# Nanobody replacements against a Vibrio quintilis toxin

The binder covered a patch of helix and strand on a toxin from Vibrio quintilis, where exposed hydrophobic side chains lay among charged and polar ones. All structures and binding effects described here were predicted by a model, and none is an experimental finding.

Target sequence, possibly one domain of the toxin: MYMMKLLLAPVAQSDLKHIWQFGVDNWGVTKSNQYIDAIKSAFLTLMKQPSIGLERPGLLQDLRSHSVKSHTIFYRVLTDRVEIIRILHNRQDPGLHL

Starting nanobody: QVQLVESGGGLVQAGDSLRLACAASGITFSLYTMGWFRQAPGKEREYIARISYRGGRTYYADSVKGRYTISRDNAKNTAYLQMNSLKPEDTANYYCAAALIDTGDEDPDVYVYWGQGTQVTVSS

Numbering runs sequentially along each chain, without an antibody scheme. Initially the binder's CDR1 lay against the target's Trp20 and Lys40, and CDR2 met Asn33, Asp37 and Lys40. CDR3 spanned the helical Gln13, Leu16, Lys40, Phe43 and Leu44 and the strand residues Lys5, Leu6 and Leu8.

Each round modified the reference, meaning the best design up to then. Replaced residues always belong to the binder, and the partners they touch belong to the target.

## Round 1: Thr28Tyr and Tyr53Ser

Thr28 in CDR1 only grazed Lys17, while Tyr53 in CDR2 hydrogen-bonded to Asp37 and rested on Lys40. The pair was predicted to benefit binding and became the reference.

Tyr28 lay against Lys17 and gained a backbone hydrogen bond with Gln13, whereas Ser53 hardly reached Lys40. The binder's Ile101 also picked up Met47. A ring covering the lysine's hydrocarbon stem plausibly helped, though neither replacement was tested alone.

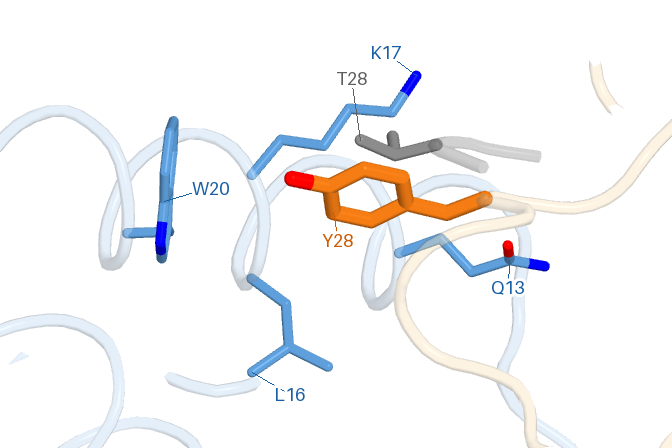
Thr28Tyr beside Gln13, Leu16, Lys17 and Trp20, with the old side chain gray, the new one orange and target residues blue. Here and below, any dashes link polar atoms that lie close in one sampled model; a bond that most other predictions lack is treated as absent in the text.

## Round 2: Tyr32Asp and Leu100Arg

Tyr32 in CDR1 brushed Leu8 and Gln13. Leu100 in CDR3 packed against Leu8 and Phe43, with a backbone hydrogen bond to Lys40. The computed outcome was strongly negative for binding, and the reference stood.

The model could not place the variant confidently. Charges are costly to bury, which may have made both residues unsuitable near Leu8.

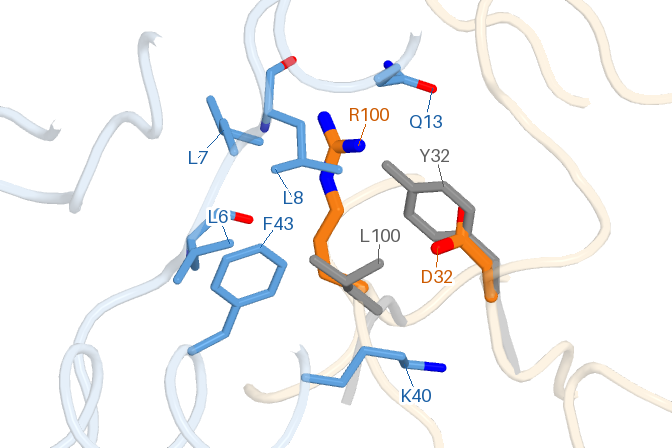
Leu100Arg and Tyr32Asp, laid onto the earlier pose, near the target's Leu8, Gln13, Lys40 and Phe43.

## Round 3: Tyr28His and Ile101Trp

Tyr28 contacted Gln13 and Lys17, and Ile101 in CDR3 leaned on Met47. After these replacements the binder was predicted to bind far more loosely, so both were dropped.

No reliable pose emerged. Tryptophan may have been too bulky beside Met47, but the histidine could also have contributed.

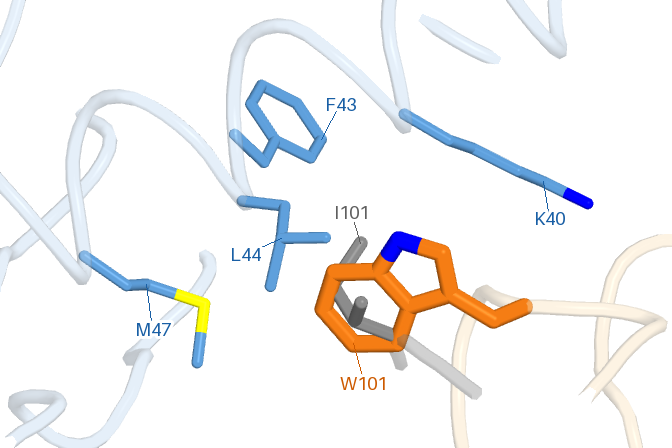
Ile101Trp near the target's Lys40, Phe43, Leu44 and Met47.

## Round 4: Tyr28His and Val112Ile

Tyr28His was now paired with a change at Val112 in CDR3, which sat on Leu7. The model indicated impaired binding, and the reference was kept.

His28 touched Lys17 and Trp20 but lacked the bond to Gln13, and Ile112 moved to Leu6. The lost bond may have mattered. Since histidine allowed a pose here, Trp101 looked the likelier source of the preceding round's larger loss.

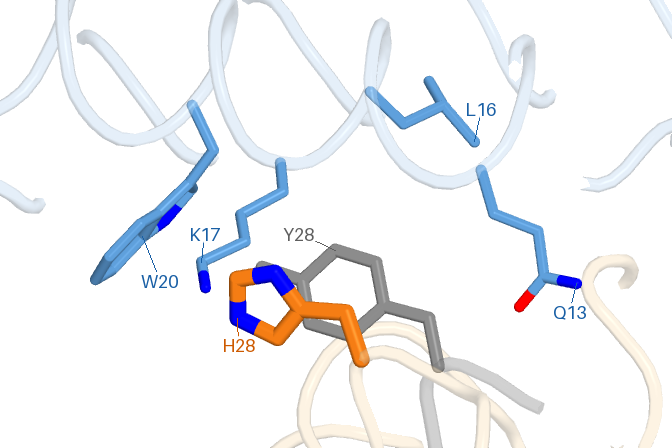
Tyr28His beside the target's Gln13, Leu16, Lys17 and Trp20.

## Round 5: Arg54Leu and Ile101Val

Arg54 in CDR2 lay along Asn33 and formed a salt bridge with Asp37, while Ile101 touched Met47. The replacements were predicted to make the binder much less potent and were discarded.

Leu54 retained Asn33 but could not pair with Asp37, and the shorter Val101 met Leu44 instead of Met47. Losing the charge pair was a plausible cause, perhaps compounded by valine's reduced reach.

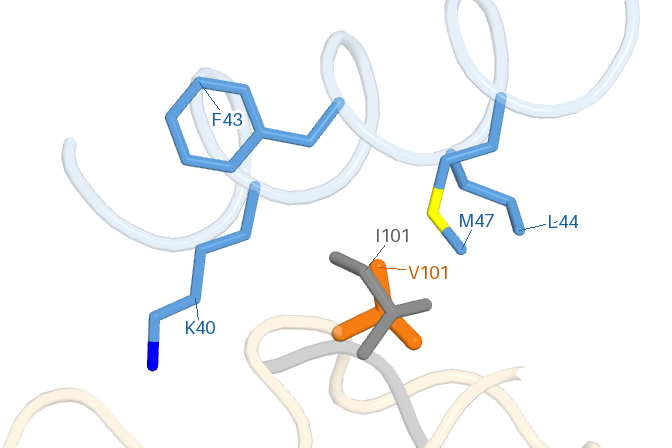
Ile101Val near the target's Lys40, Phe43, Leu44 and Met47.

## Round 6: Thr103Ala and Val112Phe

In CDR3, Thr103 rested on Leu44 and Val112 on Leu7. The modelled interaction suffered badly, leaving the reference unchanged.

Ala103 held no steady contact, while Phe112 spread across Lys5, Leu7 and Arg81. The binder's Arg54 also came close to the similarly charged Lys40. The large ring may have pushed the interface out of position despite its added contacts.

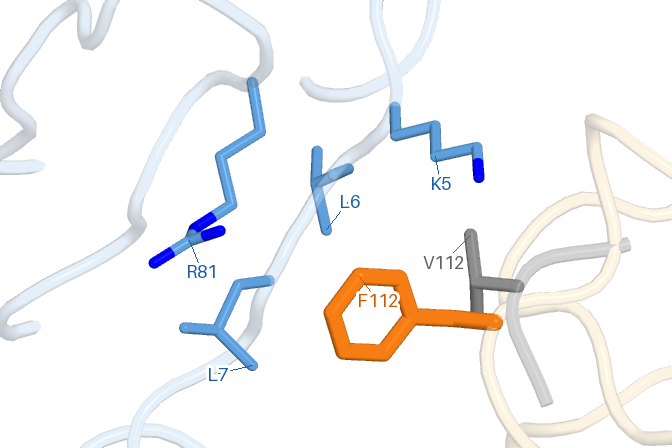
Val112Phe beside the target's Lys5, Leu6, Leu7 and Arg81.

## Round 7: Leu100Tyr and Thr103Lys

Leu100 sat against Leu8 and Phe43, and Thr103 against Leu44. The pair was predicted to be very detrimental to binding and was not retained.

The variant's placement was uncertain. Tyrosine may have crowded the leucine's site, or lysine may have suited the nonpolar Leu44 poorly.

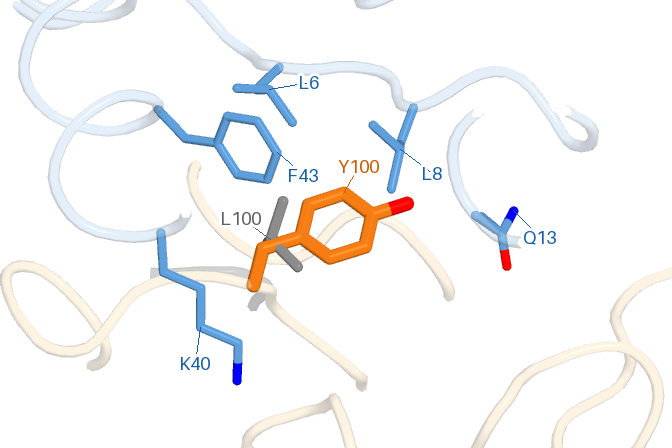
Leu100Tyr among the target's Leu6, Leu8, Gln13, Lys40 and Phe43.

## Round 8: Tyr28Gln and Arg54Lys

Tyr28 engaged Gln13 and Lys17, and Arg54 engaged Asn33 and Asp37. Against the reference, the computed result was sharply negative, and neither change was kept.

No dependable pose was found. Glutamine lacks a flat ring, and lysine keeps arginine's charge without its broad hydrogen-bonding head, so either could have been responsible.

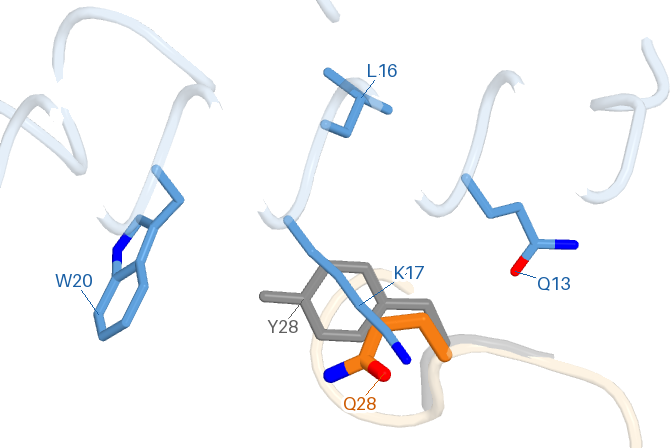
Tyr28Gln, laid onto the earlier pose, beside the target's Gln13, Leu16, Lys17 and Trp20.

## Round 9: Arg54Asp and Leu100Gly

Arg54 supplied the salt bridge to Asp37, and Leu100 the packing against Leu8 and Phe43. With both replaced, the binder was expected to bind much more weakly, and the reference stayed.

The model settled on no convincing arrangement. Aspartate would be expected to repel Asp37, and glycine to leave a hydrophobic gap.

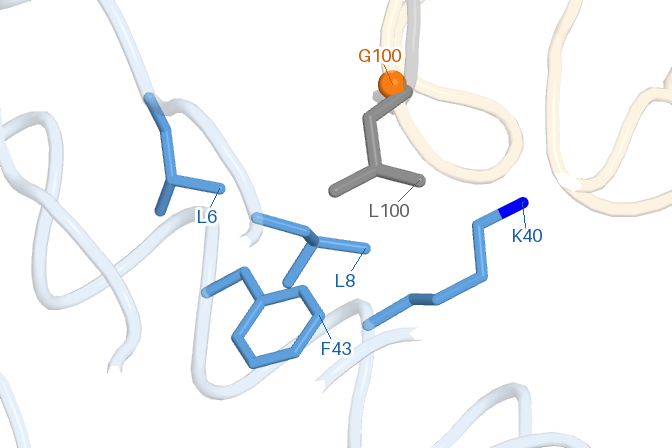
Leu100Gly, laid onto the earlier pose, near the target's Leu6, Leu8, Lys40 and Phe43.

## Round 10: Tyr28Trp and Thr103Ile

Tyr28 lay on Lys17 with its backbone bond to Gln13, and Thr103 touched Leu44. The model indicated improved binding, making this variant the reference.

Trp28 kept the bond and spread over Gln13, Leu16, Lys17 and Trp20. Ile103 reached Met3 as well as Leu44. Elsewhere, the binder's Ser53 hydrogen-bonded to Lys40 and its Asp105 met Met3. Broader nonpolar coverage probably helped, with the credit unresolved between the replacements.

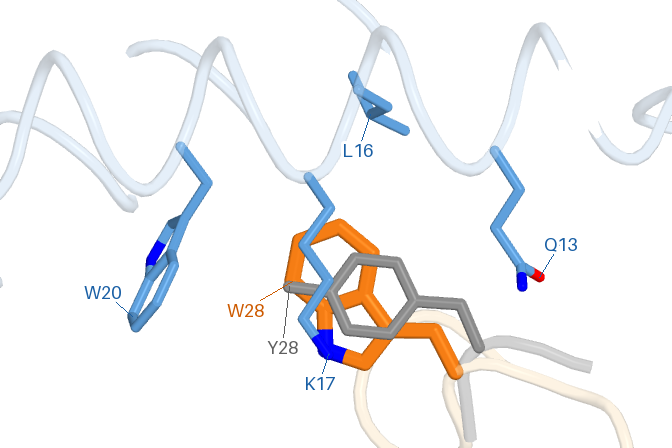
Tyr28Trp beside the target's Gln13, Leu16, Lys17 and Trp20.

## Round 11: Trp28Thr and Ile103Val

Trp28 covered the helix from Gln13 to Trp20, and Ile103 spanned Met3 and Leu44. The replacements were expected to leave the binder far less potent and were set aside.

Thr28 merely skimmed Lys17, and Val103 kept only Leu44. The binder's Asp102 also lost a salt bridge with Lys40. Uncovering the helix seemed a likely source of the loss.

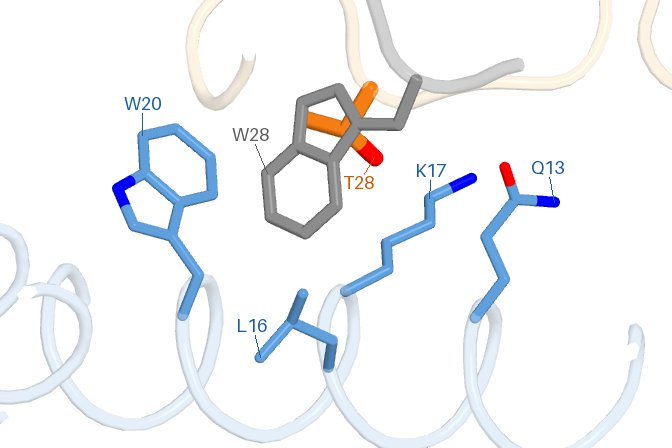
Trp28Thr beside the target's Gln13, Leu16, Lys17 and Trp20.

## Round 12: Trp28Thr and Asp107Asn

Trp28, with the same helix contacts, was replaced alongside Asp107, a CDR3 residue with no steady partner. The predicted interaction suffered greatly, and the reference held.

No trustworthy pose resulted. Two large losses sharing Trp28Thr pointed toward the tryptophan, although an indirect role for Asp107 remained possible.

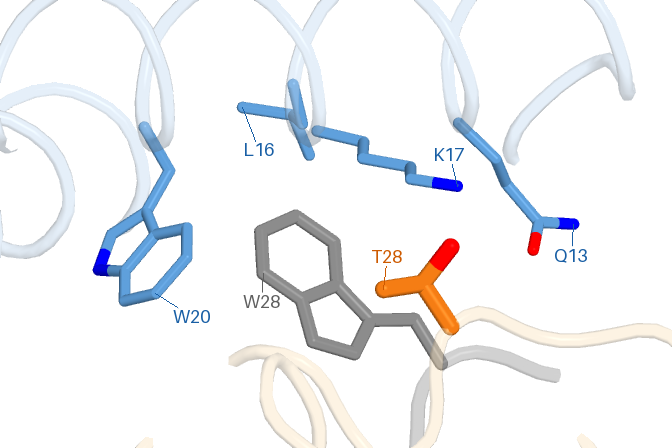
Trp28Thr with the target's Gln13, Leu16, Lys17 and Trp20.

## Round 13: Arg54Asn and Asp105Val

Arg54 contacted Asn33 and Asp37, while Asp105 in CDR3 lay against Met3. Relative to the reference, the pair was modelled as highly detrimental to binding and went no further.

Neither new residue held the target steadily, and the binder's Ser53 and Asp102 lost their polar links to Lys40. Removing arginine may have loosened this whole polar cluster, though Val105 could have shared the blame.

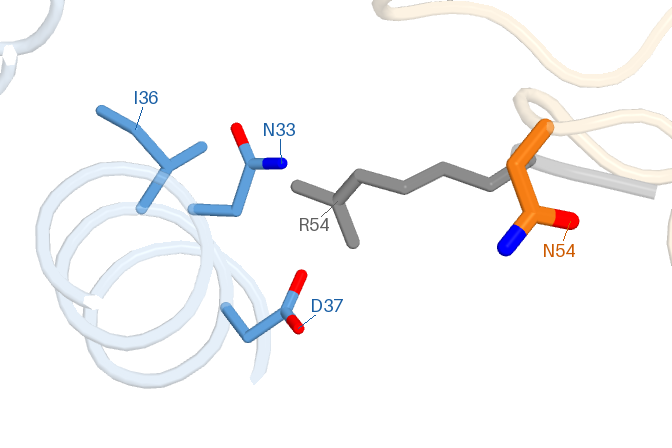
Arg54Asn near the target's Asn33, Ile36 and Asp37.

## Round 14: Asp109Leu and Val112Leu

Asp109 in CDR3 by now scarcely touched Lys5, and Val112 rested on Leu7. The computed effect on binding was negative, so the reference remained.

Leu109 packed against Lys5, Leu112 shifted to Leu6, and the binder's Tyr113 lost Leu7. As with isoleucine and phenylalanine, enlarging position 112 may have disturbed the fit along the strand.

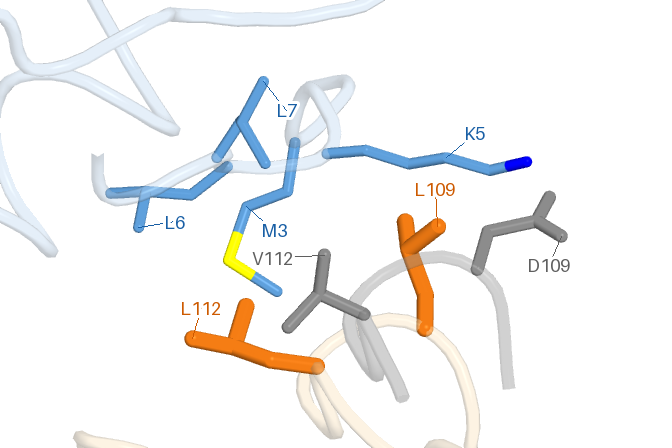
Val112Leu and Asp109Leu beside the target's Met3, Lys5, Leu6 and Leu7.

## Round 15: Leu31Val and Ile103Thr

Leu31 in CDR1 packed against Leu16 and Lys40, with a backbone hydrogen bond to the latter. Ile103 touched Met3 and Leu44. After the replacements the binder was predicted to bind more tightly, and the variant became the reference.

Val31 kept only the hydrogen bond, Thr103 barely reached Leu44, and the binder's Leu100 lost its backbone bond to Lys40. These diminished contacts did not explain the gain. The result did suggest that isoleucine at 103 was dispensable.

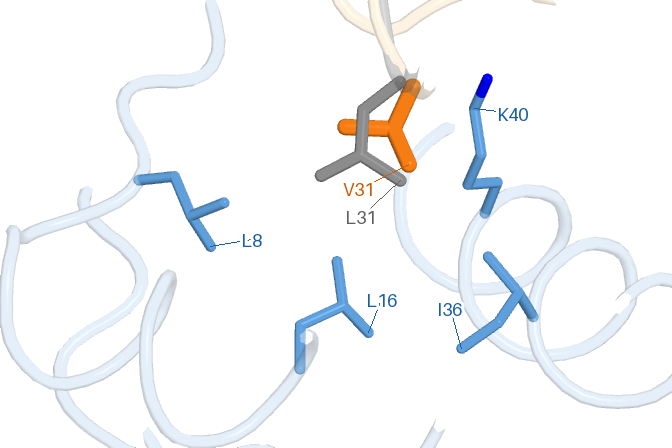
Leu31Val among the target's Leu8, Leu16, Ile36 and Lys40.

## Round 16: Ile27Tyr and Tyr113Met

Ile27 in CDR1 grazed Gln13, and Tyr113 in CDR3 lay on Leu7. The model indicated severely impaired binding, and both replacements were dropped.

The pose shifted, with Tyr27 reaching Lys17 and Met113 holding no steady contact. The binder's Trp28 and Ser53 lost their hydrogen bonds to Gln13 and Lys40. Added bulk beside Trp28, or removal of the ring on Leu7, may have displaced the binder.

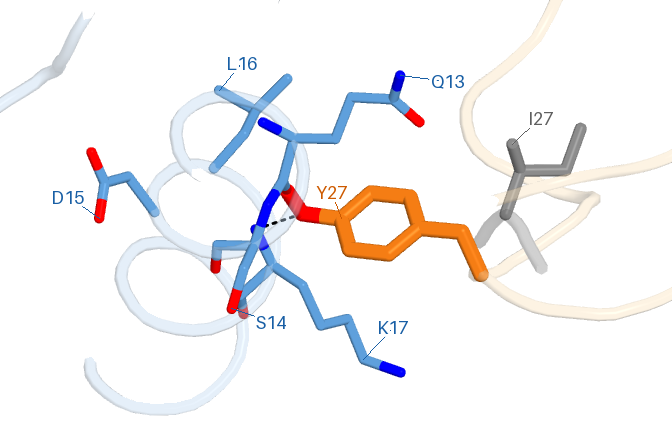
Ile27Tyr near the target's Gln13 through Lys17, with the old binder laid onto the new pose.

## Round 17: Tyr32Phe and Tyr111Trp

Tyr32 lightly touched Leu8 and Gln13, and Tyr111 in CDR3 brushed Lys5. The pair was predicted to render the binder far less potent, and the reference was retained.

Neither new ring made steady contact. The binder's Val112 and Tyr113 both came off Leu7, and Trp28 lost its packing on Gln13. The tyrosines may have supported the loops' shapes despite touching little themselves.

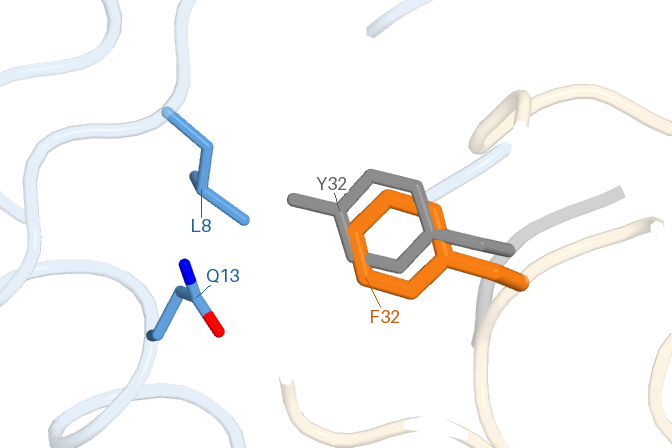
Tyr32Phe near the target's Leu8 and Gln13.

## The resulting design

The best design came from round 15 and differed from the start by Thr28Trp, Leu31Val and Tyr53Ser. It was predicted to bind far better than the start, with a confidently modelled interface.

Final sequence: QVQLVESGGGLVQAGDSLRLACAASGIWFSVYTMGWFRQAPGKEREYIARISSRGGRTYYADSVKGRYTISRDNAKNTAYLQMNSLKPEDTANYYCAAALIDTGDEDPDVYVYWGQGTQVTVSS

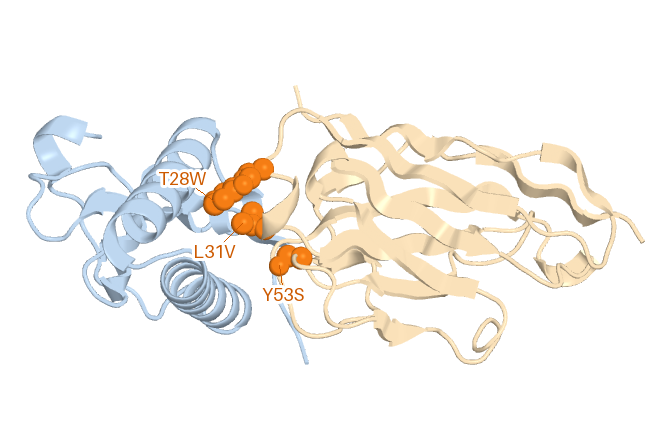
The final complex, with the target pale blue, the binder pale orange and side chains differing from the start as orange spheres.

## What the target wanted from a binder

With every replacement tested in a pair, individual preferences remained inferences. The predictions favored a large aromatic residue, especially tryptophan, at binder position 28, covering the target's Gln13, Leu16, Lys17 and Trp20. They also favored Arg54 opposite Asn33 and Asp37, as every variant replacing it fared far worse. The target's Lys40 was held by the binder's Val31 backbone, Ser53 hydroxyl and Asp102 carboxylate, although that last group also lay near the like-charged Asp37.

In CDR3, the predictions favored medium aliphatic side chains, with Leu100 on the target's Leu8 and Ile101 on Leu44 and Met47. Along the strand, compact Val112 and aromatic Tyr113 covered Leu7, while the binder's Asp105 and Val110 met Met3. Position 103 accommodated threonine or isoleucine.

The predictions weighed against charge, extra bulk or glycine at 100, tryptophan or valine at 101, and enlargement at 112. They also counselled caution with lightly contacting residues such as the binder's Ile27, Tyr32 and Tyr111, where even conservative replacements could accompany large predicted losses.